# Fitting an antibody to a polar, largely helical surface

How does an antibody grip a surface that water already suits well? That was the problem posed by this site on a DUF503 domain-containing protein from Chloroflexota. Its helices and loops mixed amides, hydroxyls and charges with a few nonpolar side chains, and burying a polar group costs energy unless a new partner replaces the water.

The target sequence was: MIIGALELDLYLPEVRSLKEKRSVLKSLLARLRNTFNVAAAEVDKQDVWQSAVIGVATVTNSTRHADQIMNNAIHWIEDNYPQLMIVNHTSEIIS

The starting antibody Fv was: VH: QVQLVQSGAEVKKPGASVKVSCKAFGYTFTGHEIHWVRQAPGQGLEWVGWILPSSGNTNYAQKFQGRVTMTRDTSISTAYMELSRLRSDDTAVYYCARLLNSSTRKTIWGQGTMVTVSS VL: DIQMTQSPSSVSASVGDRVTIACRASESISSFLNWYQQRPGKAPQLLIYAASRLRSGVPSRFSGSGSGTDFTLTINSLQPEDFATYYCQQYFGLLSTFGGGTKLEIK

Every structure and binding outcome here came from computation, and nothing was measured. H: and L: mark the binder's heavy and light chains, target residues carry no prefix, and numbering runs sequentially along each chain. Each trial edited the template, meaning the best design so far.

## Trial 1: H:R105P

Proline replaced H:R105, which formed a salt bridge from CDR-H3 to D79. Here the edit kept predicted binding steady, and the template stayed. Proline made no lasting target contact, suggesting that the bridge contributed little.

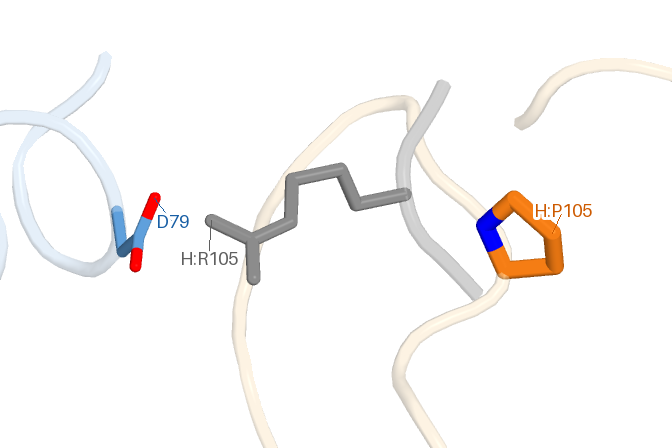
H:R105P is shown beside D79, with the old side chain gray, the new one orange and target residues blue. Here and below, any dashes link polar atoms that lie close in one sampled model; the text counts only contacts that most of the models share.

## Trial 2: L:L94Q

In CDR-L3, L:L94 rested against A30, R31 and N34. Introducing glutamine preserved the modelled affinity, and the edit was set aside. Glutamine hydrogen-bonded to N34 while H:N59 lost its bond to that residue, perhaps an even trade.

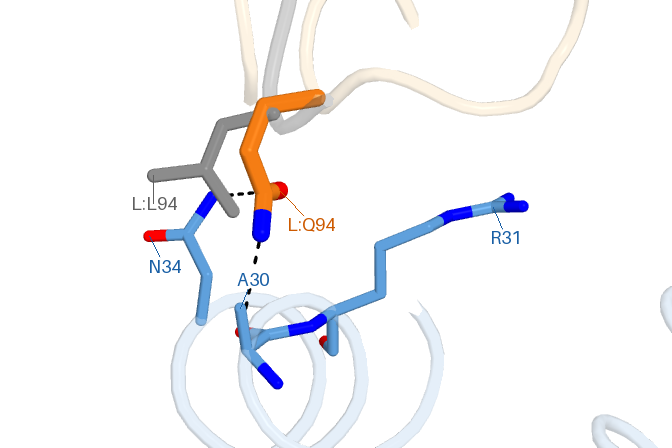
L:L94Q is shown with A30, R31 and N34.

## Trial 3: L:L94Y

The same leucine, against A30, R31 and N34, next became tyrosine. This binder was expected to bind more avidly than the template, and replaced it.

The ring lay against N34. Elsewhere, H:H32 gained a hydrogen bond to D79 and H:E33 settled against T35, although the bonds from H:N57 to N37 and H:N59 to N34 disappeared. The larger ring may have reseated the antibody in a way that leucine and glutamine could not.

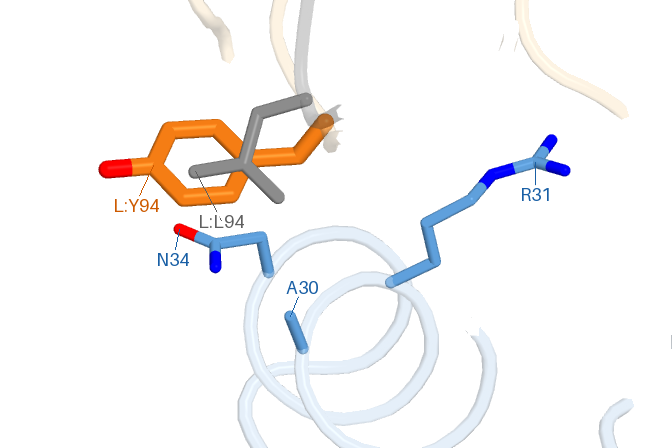
L:L94Y is shown with A30, R31 and N34.

## Trial 4: H:E33I

In CDR-H1, H:E33 formed a salt bridge with R31, touched T35 and hydrogen-bonded to W76. With isoleucine there, the binder was predicted to bind far less tightly, so glutamate stayed. The variant could not be placed reliably on the target. Isoleucine offers neither a charge nor a hydrogen-bond acceptor, which probably left R31 and W76 unsatisfied.

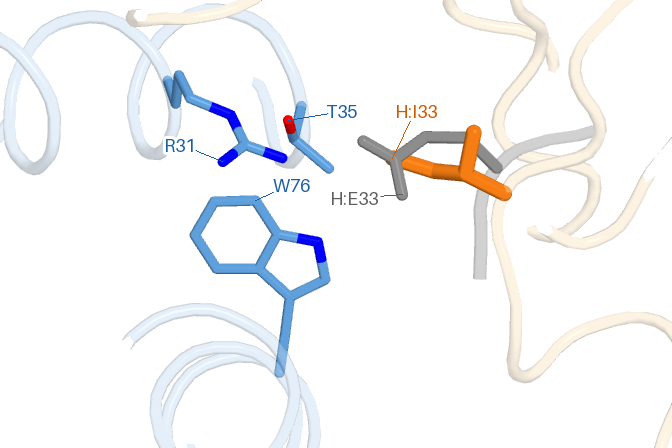
H:E33I is overlaid on the earlier design's pose, with R31, T35 and W76.

## Trial 5: H:W50T

In CDR-H2, H:W50 leaned on N34 and T35. Threonine came out level with the template in the predictions and was not adopted. It had no consistent target contact, but H:N59 bonded to the N34 backbone and L:Y91 packed against R31, possibly compensating for the missing ring.

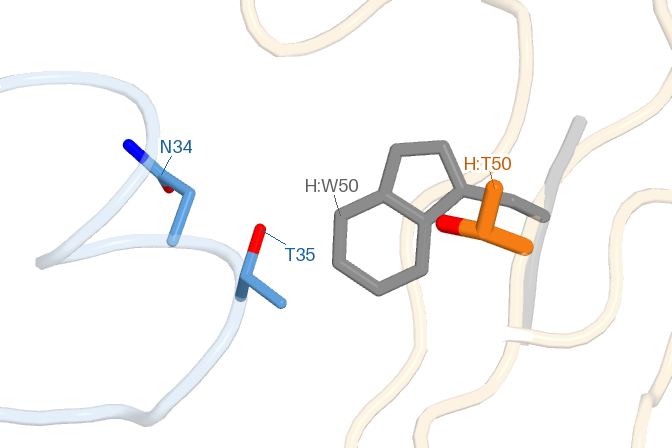
H:W50T is shown with N34 and T35.

## Trial 6: L:G93P

L:G93, in CDR-L3, only grazed R31. Here proline sharply lowered predicted binding, and glycine remained. No dependable bound arrangement emerged. So slight a contact hardly explained the loss; more likely, the loop needed a backbone shape or clearance that proline's ring ruled out.

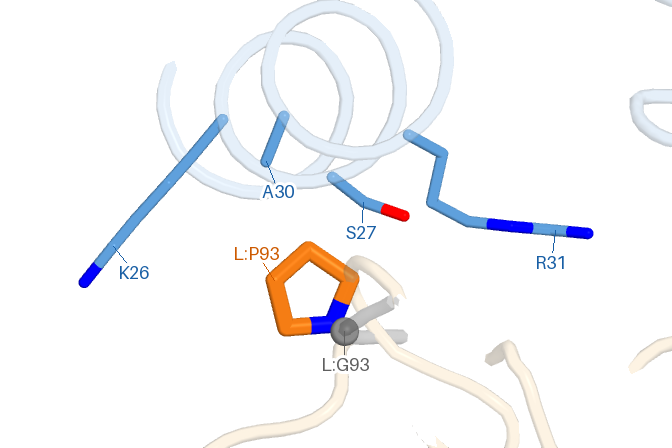
L:G93P is overlaid on the earlier design's pose, with K26, S27, A30 and R31.

## Trial 7: H:R105G

H:R105 both lay against D79 and paired with its charge. Introducing glycine maintained the computed affinity, leaving the template unchanged. Like proline, glycine held no stable contact. The salt bridge may have barely repaid the cost of taking its charges out of water.

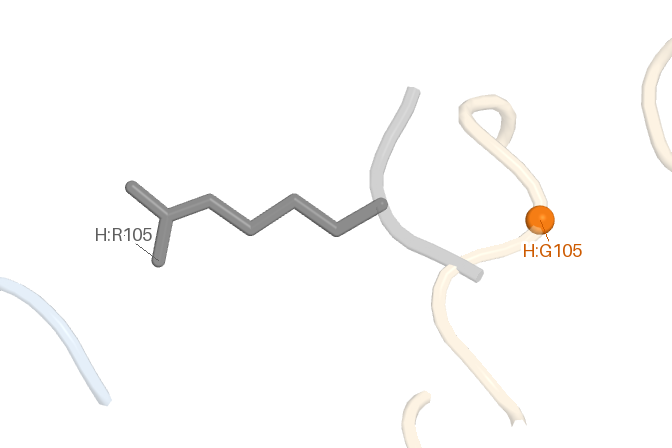
H:R105G is shown with the old binder overlaid on the new pose and no target residue near enough to draw.

## Trial 8: H:L52A

In CDR-H2, H:L52 pressed against T35 and F36. The binder with alanine was expected to bind far more avidly, and became the template.

Alanine still touched T35, and its neighbours gained contacts: H:E33 hydrogen-bonded to T35, H:S54 met F36, and H:S55 bonded to the N34 backbone. Packing of H:W50 on T35 and L:F92 on K26 was lost, as was the L:Y91 backbone bond to R31. Leucine had probably propped the loop away from the end of this helix.

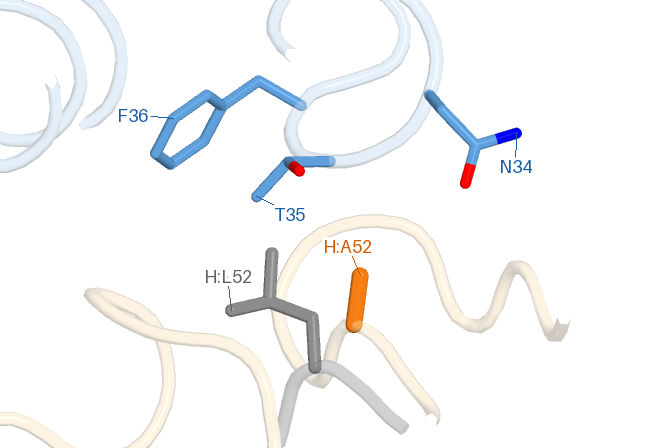
H:L52A is shown with N34, T35 and F36.

## Trial 9: H:A52G

Glycine removed the methyl group that H:A52 set against T35. With this edit, the modelled binder appeared to bind far less tightly, so alanine stayed.

Glycine merely brushed N34 and T35. Although H:N57 and H:N101 gained contacts, H:E33 lost its packing on T35, H:S55 its bond to the T35 backbone, and H:H32 its bond to D79. Alanine seemed large enough to fill the space and steady the loop without leucine's crowding.

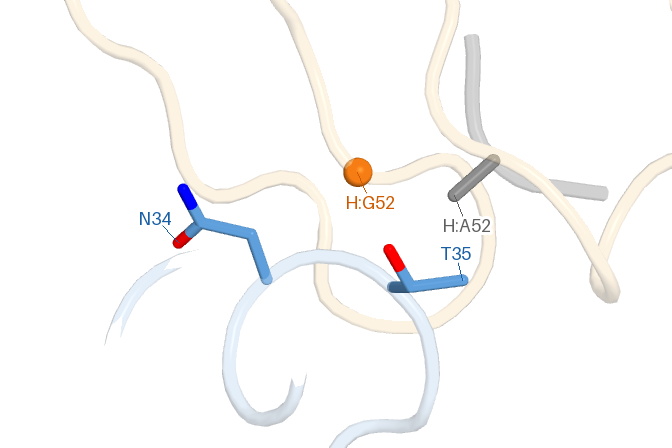
H:A52G is shown with N34 and T35.

## Trial 10: H:N57H

Further along CDR-H2, H:N57 hydrogen-bonded to N37 and the N34 backbone. Histidine came out far behind the template in the predictions and was dropped. It touched and hydrogen-bonded to N34, but reproduced neither original bond. Reaching the backbone probably depended on the smaller amide's geometry.

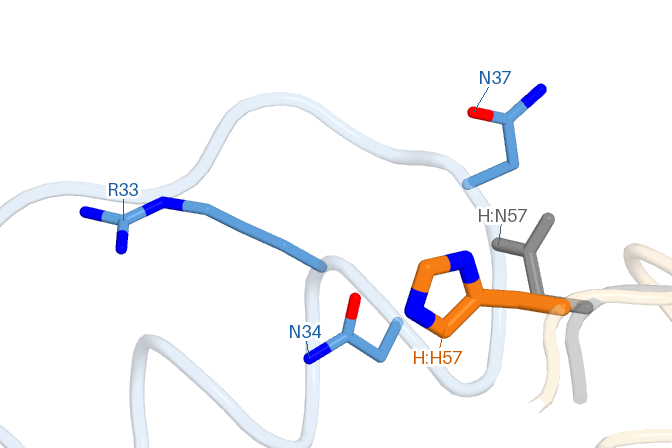
H:N57H is shown with R33, N34 and N37.

## Trial 11: H:N101L

In CDR-H3, H:N101 bonded backbone to backbone with D79, and both touched and hydrogen-bonded to N80. Here leucine lowered predicted binding, so asparagine remained. The backbone bond and packing survived, but the bond to N80 vanished, along with that from H:H32 to D79. Similar size apparently could not substitute for polarity.

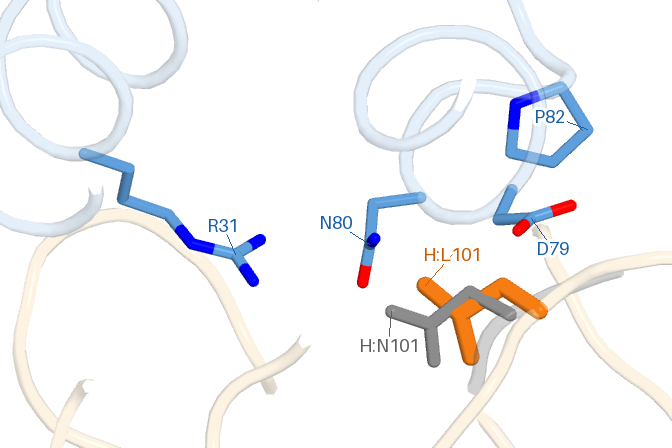
H:N101L is shown with R31, D79, N80 and P82.

## Trial 12: H:W50L

By now H:W50 touched only N34. Introducing leucine raised the computed affinity, and this design became the template. Leucine itself scarcely reached N34, but L:Y94 gained packing there, as did L:F92 on K26. A medium nonpolar side chain may have eased crowding while giving support that threonine could not, although threonine was tried on an earlier template.

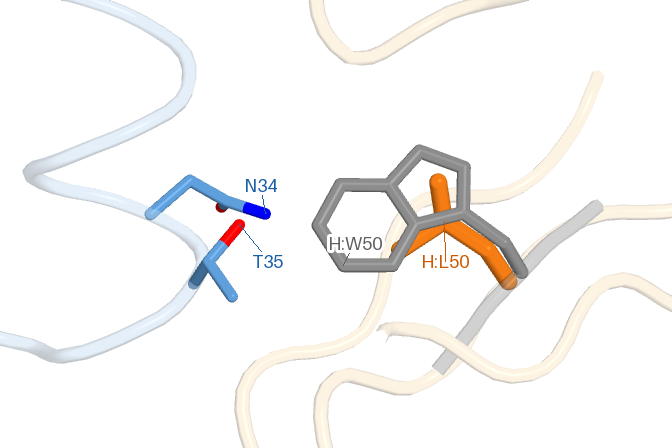
H:W50L is shown with N34 and T35.

## Trial 13: H:N59Y

H:N59, in CDR-H2, hydrogen-bonded to N34. The binder with tyrosine was expected to bind less avidly than the template and was not kept.

Tyrosine also bonded to N34 and added packing against it. Elsewhere, H:N101 met P82 and L:A50 met Q83, while H:S102 left D79 and L:F92 left K26. These exchanges did not clearly explain the decline.

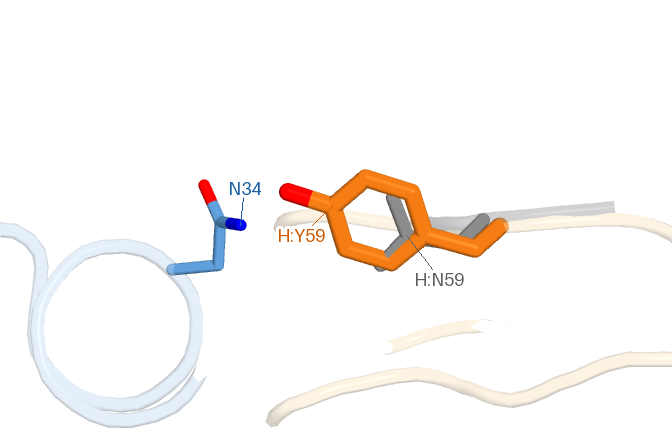
H:N59Y is shown with N34.

## Trial 14: L:R53M

In CDR-L2, L:R53 formed a salt bridge with E14, lay against P82 and bonded to that proline's backbone. With methionine, the binder was predicted to bind just as tightly, and the template stood. Only the P82 packing remained, suggesting that the polar contacts were dispensable.

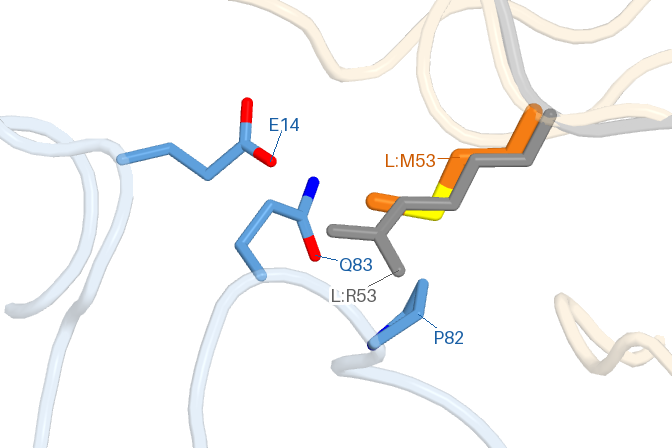
L:R53M is shown with E14, P82 and Q83.

## Trial 15: L:A50T

Nearby, L:A50 skimmed P82 and Q83. Threonine came out level with the template in predicted binding, so alanine stayed. New packing against Q83 may have offset the loss of hydrogen bonds from L:S31 to Q83 and from L:R53 to the P82 backbone.

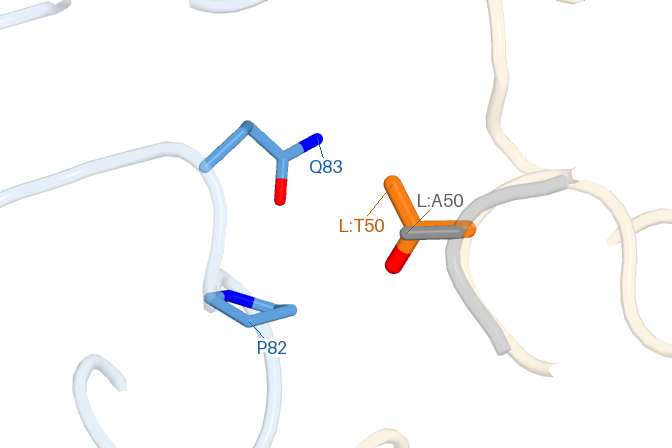
L:A50T is shown with P82 and Q83.

## Trial 16: L:R53K

Lysine replaced L:R53, which still engaged E14 and P82. Here the edit held modelled binding steady and was not carried forward. Lysine kept the salt bridge and packing but lost the backbone bond, while H:R105 stopped packing against D79. As with methionine, a long side chain against P82 seemed sufficient.

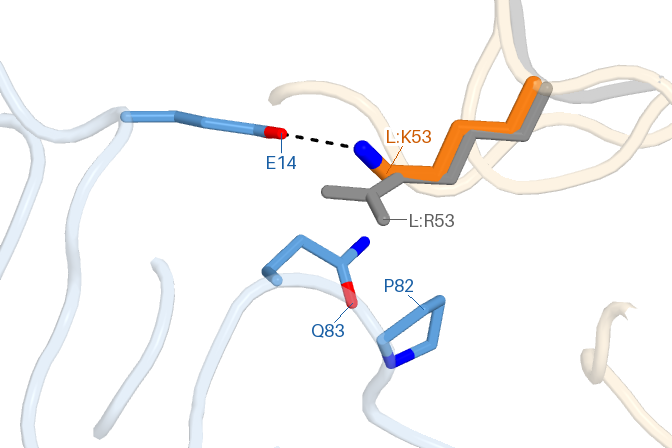
L:R53K is shown with E14, P82 and Q83.

## The design with L:L94Y, H:L52A and H:W50L

The best design carried these three edits and was predicted to bind far better than the start, through a confidently modelled interface.

Its sequence was: VH: QVQLVQSGAEVKKPGASVKVSCKAFGYTFTGHEIHWVRQAPGQGLEWVGLIAPSSGNTNYAQKFQGRVTMTRDTSISTAYMELSRLRSDDTAVYYCARLLNSSTRKTIWGQGTMVTVSS VL: DIQMTQSPSSVSASVGDRVTIACRASESISSFLNWYQQRPGKAPQLLIYAASRLRSGVPSRFSGSGSGTDFTLTINSLQPEDFATYYCQQYFGYLSTFGGGTKLEIK

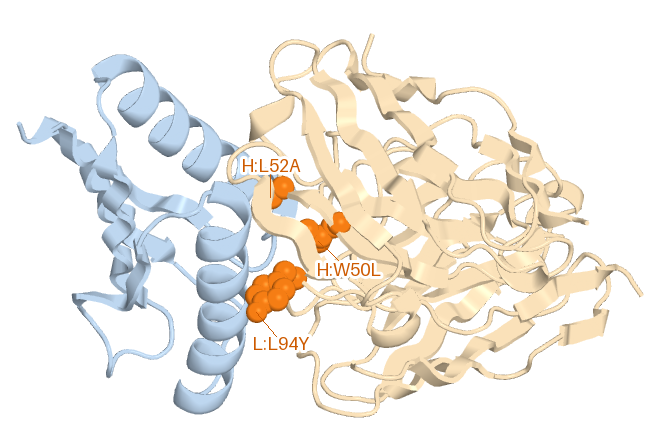
The final complex is shown with the target pale blue, the binder pale orange and side chains that differ from the start as orange spheres.

## What this target wanted from a binder

The predictions favored precisely placed polar groups: glutamate at H:33 for R31, T35 and W76, asparagines at H:57 and H:59 for N34, and asparagine at H:101 beside D79 and N80. Around N34 and T35, they favored alanine at H:52, medium-sized leucine at H:50 and aromatic tyrosine at L:94, next to glycine at L:93. The salt bridges from H:R105 and L:R53 each appeared optional, and L:50 tolerated threonine.

The choices to avoid, by these predictions, were nonpolar replacements at H:33 or H:101, rings at H:57 or H:59, proline at L:93, and either leucine's bulk or glycine's missing side chain at H:52.